The starting design was a helical minibinder of 69 residues, set against the helices of its target, the FlgN protein.

Target sequence: MTKTLYDTGLETELQELYIQVTHWLQDISFLESETLFFRKGIDSYLPEATPPTDKSRFLLMINGQEKQLEALKIKISEFLTLIEPYISDLKKEMNFRLLEQYNNLQTELQELFADVRSTKKELFRYTKSTLSPANAIL

Starting design: SIYEYALEVLDDVNADPNLTDELRAALRQAFFTILEAQQQADEGEITEEEEATIIREAAEKVLEEWRAQ

All structures and outcomes here were computed rather than measured, so each statement about binding is a prediction from a modeled interface.

The binder's first helix ran along the target from Phe30 to Tyr45. Its second helix laid Phe31 against target Phe37, Gly41, Tyr45 and Leu123, and followed the target's stretch from Arg117 to Leu131. Salt bridges joined binder Asp11 to target Lys40 and binder Asp42 to target Lys120. Each variant was made from the best design so far, and its substitutions were carried forward only where stated.

## Variant 1: position 10

Binder leucine 10, which rested on target Tyr45 and made a backbone hydrogen bond to it, was changed to glutamate. The variant came out far behind in the prediction. It could not be placed reliably on the target, but a charge was probably hard to accommodate where a nonpolar side chain had been sheltered.

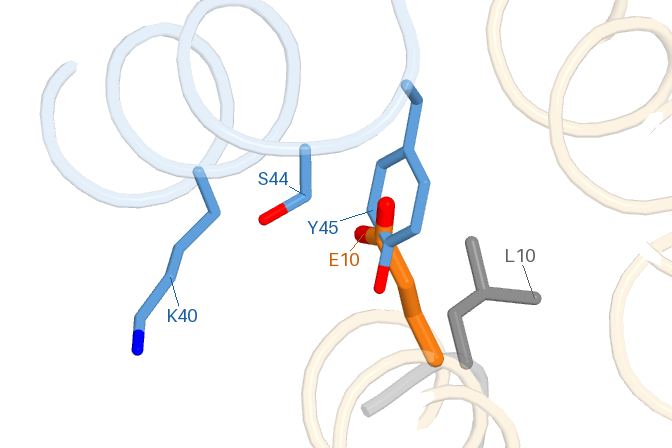
Leucine 10 to glutamate is overlaid on the earlier pose, with the old side chain gray, the new one orange, and target Lys40, Ser44 and Tyr45 blue. Throughout, dashed lines are the polar contacts of just the one model drawn; only those that persist from model to model count as bonds in the text.

## Variant 2: position 39

Binder glutamine 39, lying against target Lys121 and Phe124, was changed to valine. This was expected to be a much stronger binder and became the best design so far. Valine kept both neighbors and added target Lys120. A compact nonpolar group may suit the phenyl ring and the lysines' hydrocarbon stems better than an amide does.

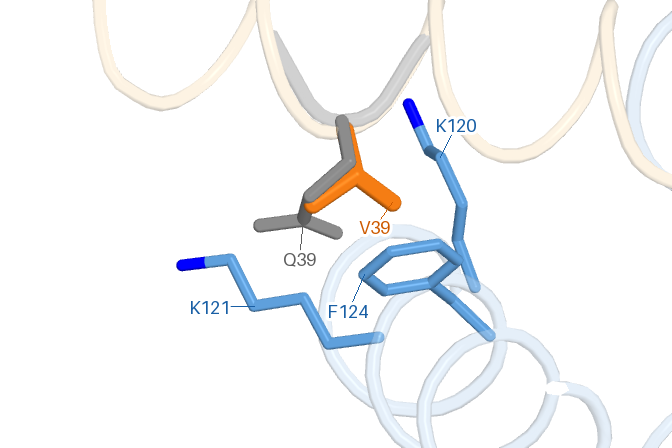
Glutamine 39 to valine is shown with target Lys120, Lys121 and Phe124.

## Variant 3: position 29

Binder glutamine 29, which only grazed target Pro133, was changed to isoleucine. The prediction was essentially unchanged, and glutamine stayed. Isoleucine reached Leu138, the target's last residue, a contact perhaps too peripheral to matter.

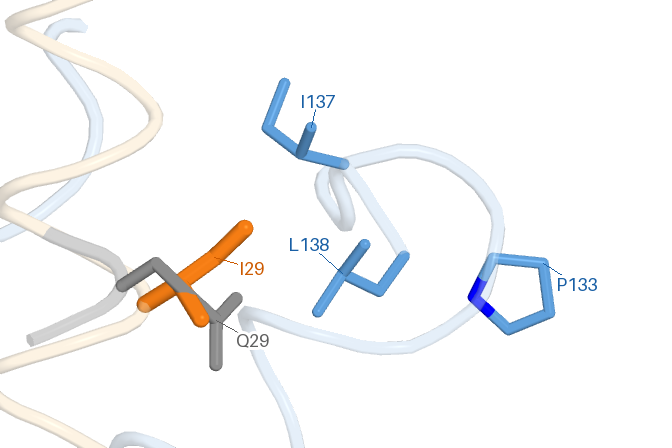
Glutamine 29 to isoleucine appears beside target Pro133, Ile137 and Leu138.

## Variant 4: position 31

Binder phenylalanine 31, now nestled among target Phe37, Gly41, Tyr45 and Leu46, was changed to valine. The substitution was computed to be highly unfavorable. No dependable bound arrangement emerged. Glycine leaves a hollow on a helix surface, and valine was probably too short to fill it.

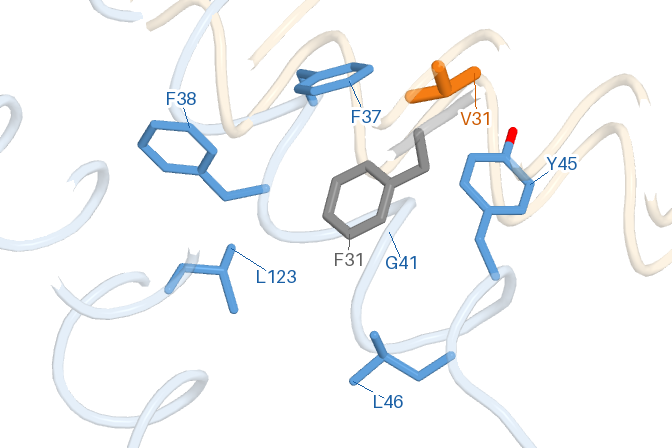
Phenylalanine 31 to valine is overlaid on the earlier pose near target Phe37, Gly41 and Tyr45.

## Variant 5: position 35

Binder leucine 35, which touched target Phe38, Leu123 and Phe124, was changed to tyrosine. The result was far inferior by the score. Tyrosine met target Lys120 and Phe124 but lost Phe38 and Leu123, suggesting that its long, rigid side chain did not fit the recess leucine had occupied.

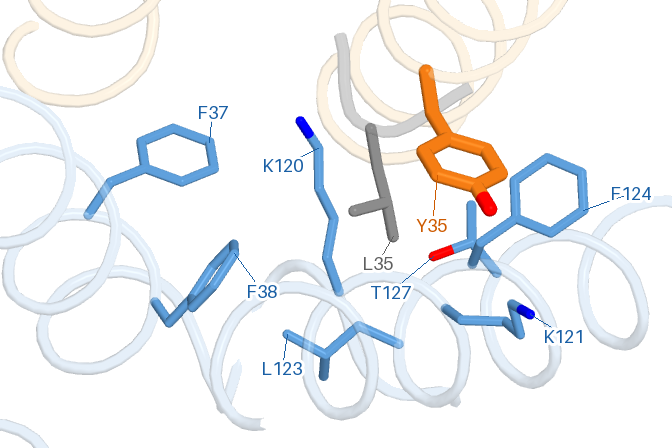
Leucine 35 to tyrosine is shown among target Phe38, Lys120, Leu123 and Phe124.

## Variant 6: position 43

Binder glutamate 43, next to target Lys121, was changed to histidine. This was expected to reduce affinity sharply. Histidine hydrogen-bonded to that lysine, while binder Val39 lost touch with it. The new bond may have been poor compensation for removing a negative charge beside a positive patch.

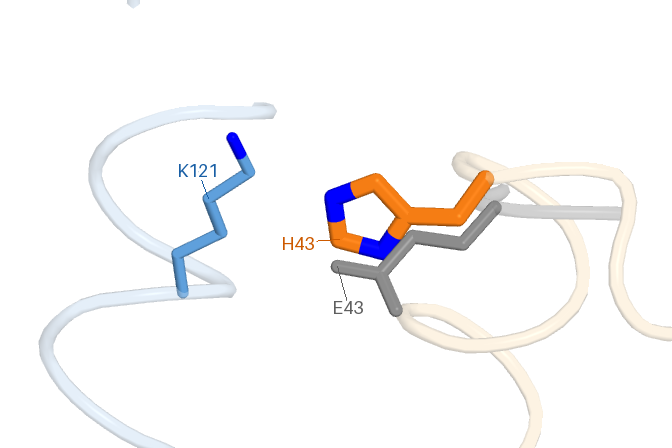
Glutamate 43 to histidine is drawn with target Lys121.

## Variant 7: position 10

Binder leucine 10, the neighbor of target Tyr45, was changed to isoleucine. A weaker binder was predicted. Isoleucine still touched the ring, but the backbone hydrogen bond disappeared, as did the contact of binder Asn14 with that tyrosine. Branching next to the backbone may have shifted the local fit.

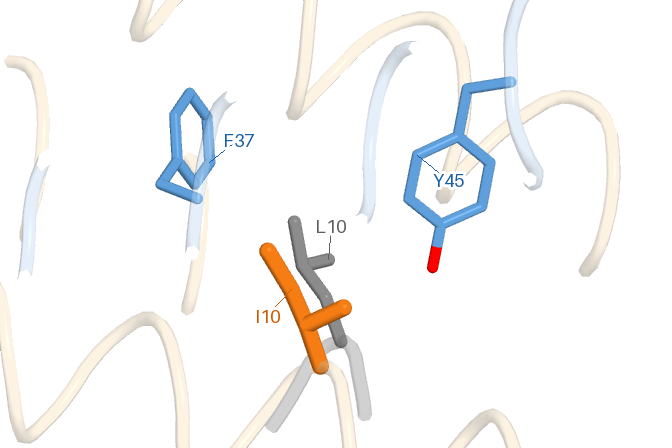
Leucine 10 to isoleucine appears with target Phe37 and Tyr45.

## Variant 8: position 32

Binder phenylalanine 32, then resting on target Thr127, was changed to methionine. The variant came out behind in the prediction. Methionine kept that contact and also reached target Lys128 and Leu131, so the contacts did not explain the loss. Holding a flexible chain in place may have carried a cost.

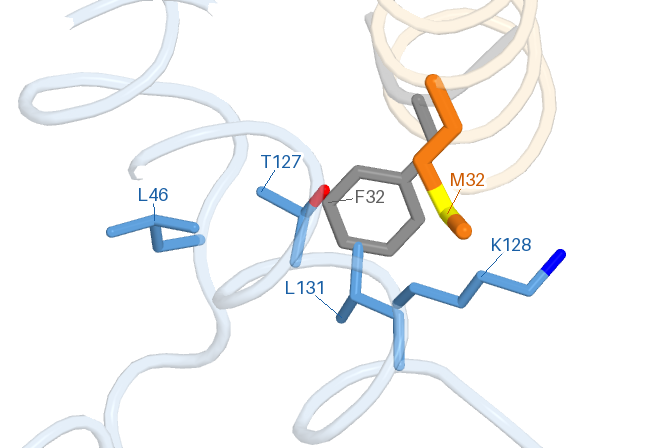
Phenylalanine 32 to methionine is shown near target Thr127, Lys128 and Leu131.

## Variant 9: position 36

Binder glutamate 36, which leaned on target Phe124, was changed to arginine. The two designs were about level by the score, and glutamate remained. Arginine touched the same ring, suggesting that this contact depended little on the sign of the charge.

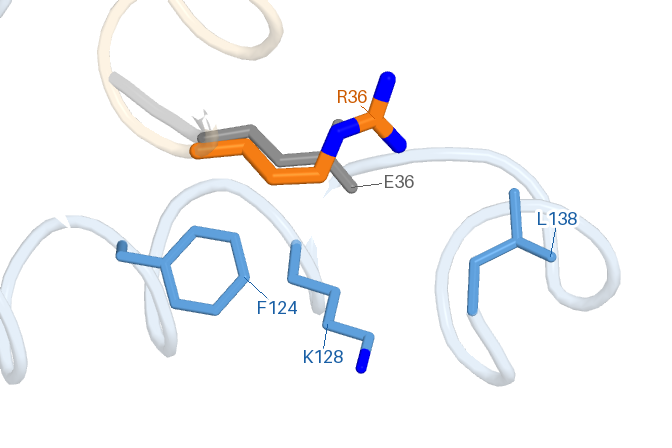
Glutamate 36 to arginine is drawn with target Phe124, Lys128 and Leu138.

## Variant 10: position 27

Binder leucine 27, another neighbor of target Tyr45, was changed to phenylalanine. The variant was expected to be a much weaker binder. Phenylalanine still met the tyrosine, but binder Leu10 lost its backbone hydrogen bond there, possibly because the added bulk crowded the site.

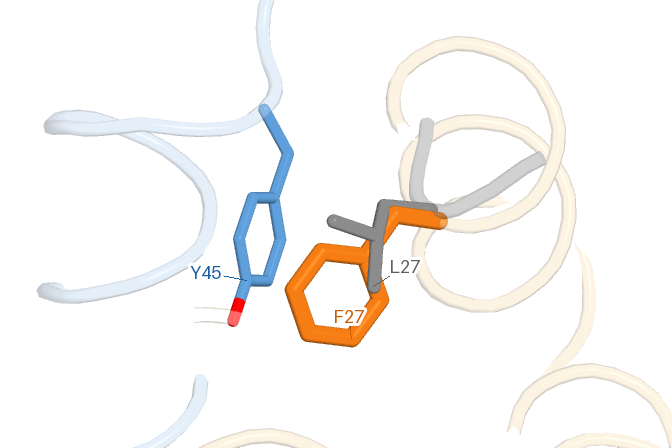
Leucine 27 to phenylalanine appears against target Tyr45.

## Variant 11: positions 35 and 36

Two binder substitutions came together, leucine 35 to isoleucine and glutamate 36 to leucine. Both old residues touched target Phe124, and the leucine also met Phe38 and Leu123. The pair was computed to be strongly unfavorable. The binder's placement was too uncertain to read new contacts, and neither substitution could be singled out as the cause.

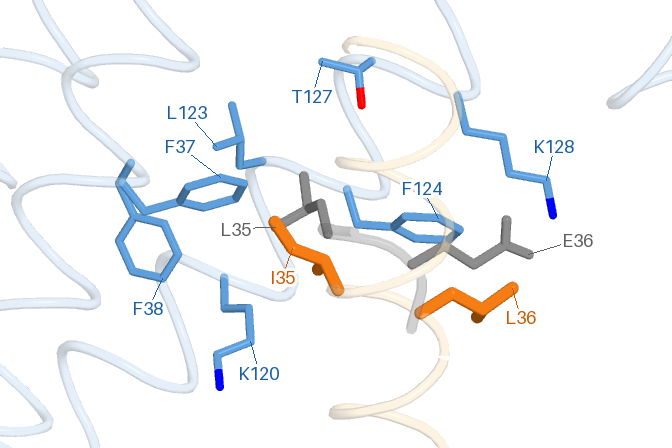
Leucine 35 to isoleucine and glutamate 36 to leucine are shown near target Phe38, Leu123 and Phe124.

## Variant 12: position 39

Binder valine 39, seated against target Lys120, Lys121 and Phe124, was changed to phenylalanine. This was expected to reduce affinity. The ring kept the latter two contacts but lost Lys120. Since valine had also outranked glutamine, the site seemed to prefer a side chain both small and nonpolar.

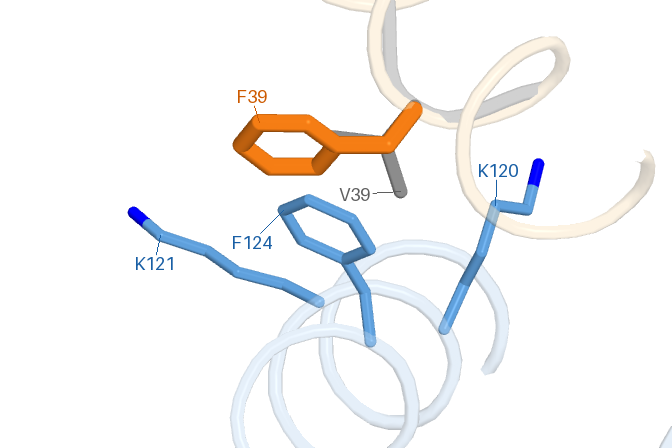
Valine 39 to phenylalanine is drawn with target Lys120, Lys121 and Phe124.

## Variant 13: position 31

Binder phenylalanine 31, amid target Phe37, Gly41, Tyr45 and Leu46, was changed to leucine. The prediction put this variant far behind. Leucine kept those neighbors except Leu46. Elsewhere, binder Leu10 lost its hydrogen bond to target Tyr45, and binder Asp42 its salt bridge to target Arg117. Together with the valine result, this suggested a need for a broad aromatic ring.

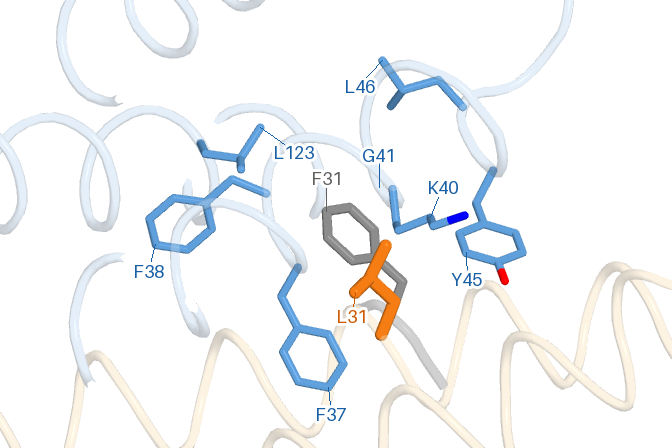
Phenylalanine 31 to leucine appears among target Phe37, Gly41, Tyr45 and Leu46.

## Variant 14: positions 4 and 31

Binder glutamate 4, which just brushed target Ser33, was changed to aspartate, and phenylalanine 31, over target Gly41 and its neighbors, to tyrosine. The variant was superior by the score, and both substitutions were carried forward. Asp4 still made only glancing contact. Tyr31 lay against target Phe37, Gly41 and Tyr45 and hydrogen-bonded to the Phe37 backbone, while binder Arg28 gained a salt bridge to target Glu48. Keeping the ring while adding a hydrogen bond plausibly helped, but neither substitution was tested alone.

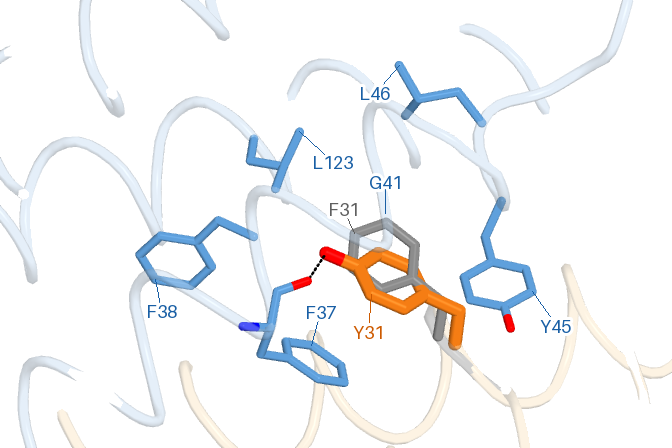
Phenylalanine 31 to tyrosine is shown with target Phe37, Gly41 and Tyr45.

## Variant 15: position 42

Binder aspartate 42, salt-bridged to target Arg117 and Lys120 though close to the negative target Glu34, was changed to asparagine. A large drop in affinity was predicted. Asparagine still touched Arg117, but the salt bridges were gone, as were hydrogen bonds from the binder's first helix to target Tyr45. With size nearly unchanged, the lost attraction probably outweighed any relief from repulsion.

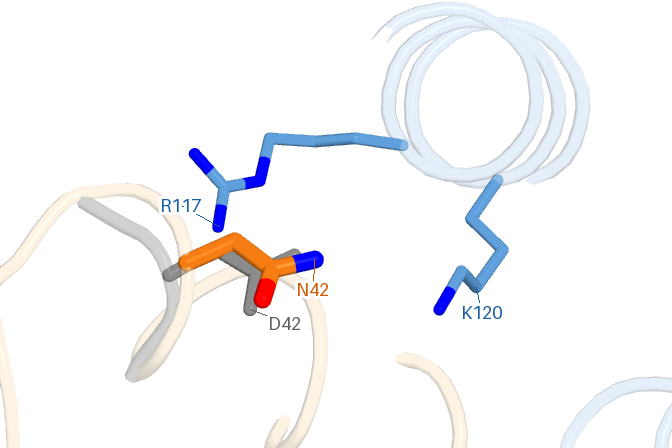
Aspartate 42 to asparagine is drawn with target Arg117 and Lys120.

## Variant 16: position 38

Binder glutamine 38, spanning target Phe37 and Lys120, was changed to valine. By the score, this variant was markedly inferior. Valine retained only Lys120 and was probably too short to reach both target helices.

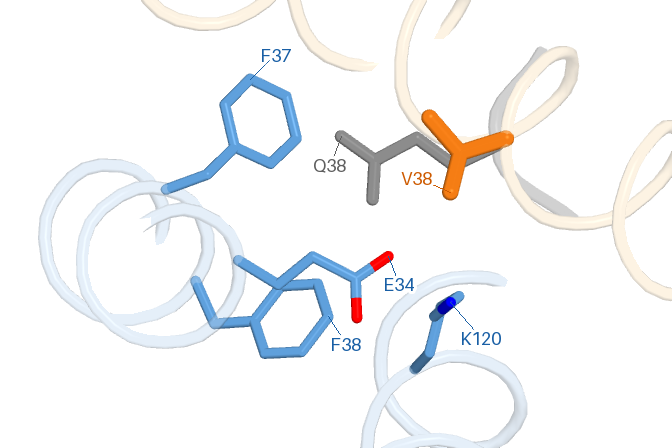
Glutamine 38 to valine appears near target Glu34, Phe37, Phe38 and Lys120.

## Variant 17: position 11

Binder aspartate 11, which formed a salt bridge with target Lys40 and a hydrogen bond to target Tyr45, was changed to glutamate. The substitution was expected to enhance affinity and was kept. Glutamate made the same interactions, while binder Leu10 no longer pressed against the tyrosine, so the contacts did not explain the gain. The longer chain may have reached its partners with less strain.

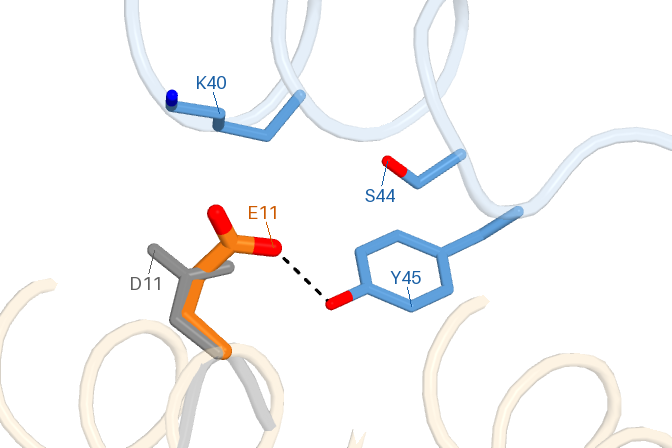
Aspartate 11 to glutamate is shown with target Lys40, Ser44 and Tyr45.

## What the predictions favored

Variant 17 was the best overall and was expected to be a much stronger binder than the starting design, with a confidently modeled interface. It carried glutamate 4 to aspartate, aspartate 11 to glutamate, phenylalanine 31 to tyrosine and glutamine 39 to valine. In this model, binder Asp4 hydrogen-bonded to target Ser33.

Final design: SIYDYALEVLEDVNADPNLTDELRAALRQAYFTILEAQVQADEGEITEEEEATIIREAAEKVLEEWRAQ

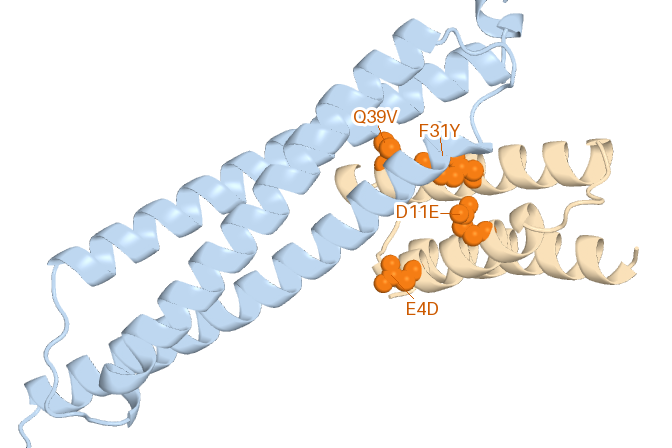
The whole final complex is shown with the target pale blue, the binder pale orange and the substituted side chains as orange spheres.

The predictions favored an aromatic ring at binder position 31, over target Gly41, with tyrosine ranking best when accompanied by binder Asp4. Leucine was preferred at positions 10 and 27 around target Tyr45, and at 35 against target Leu123 and Phe124. Position 39 suited a compact valine, whereas 38 suited the longer glutamine.

Around this core, the predictions favored acidic binder residues facing the target's positive charges: glutamate 11 toward Lys40, aspartate 42 toward Arg117 and Lys120, and glutamate 43 toward Lys121. Binder positions 29 and 36 each tolerated the one substitution tested there alone. The models argued against shrinking position 31, putting aromatic bulk at 27, 35 or 39, placing glutamate or isoleucine at 10, trading the ring at 32 for methionine, and removing the negative charge at 42 or 43.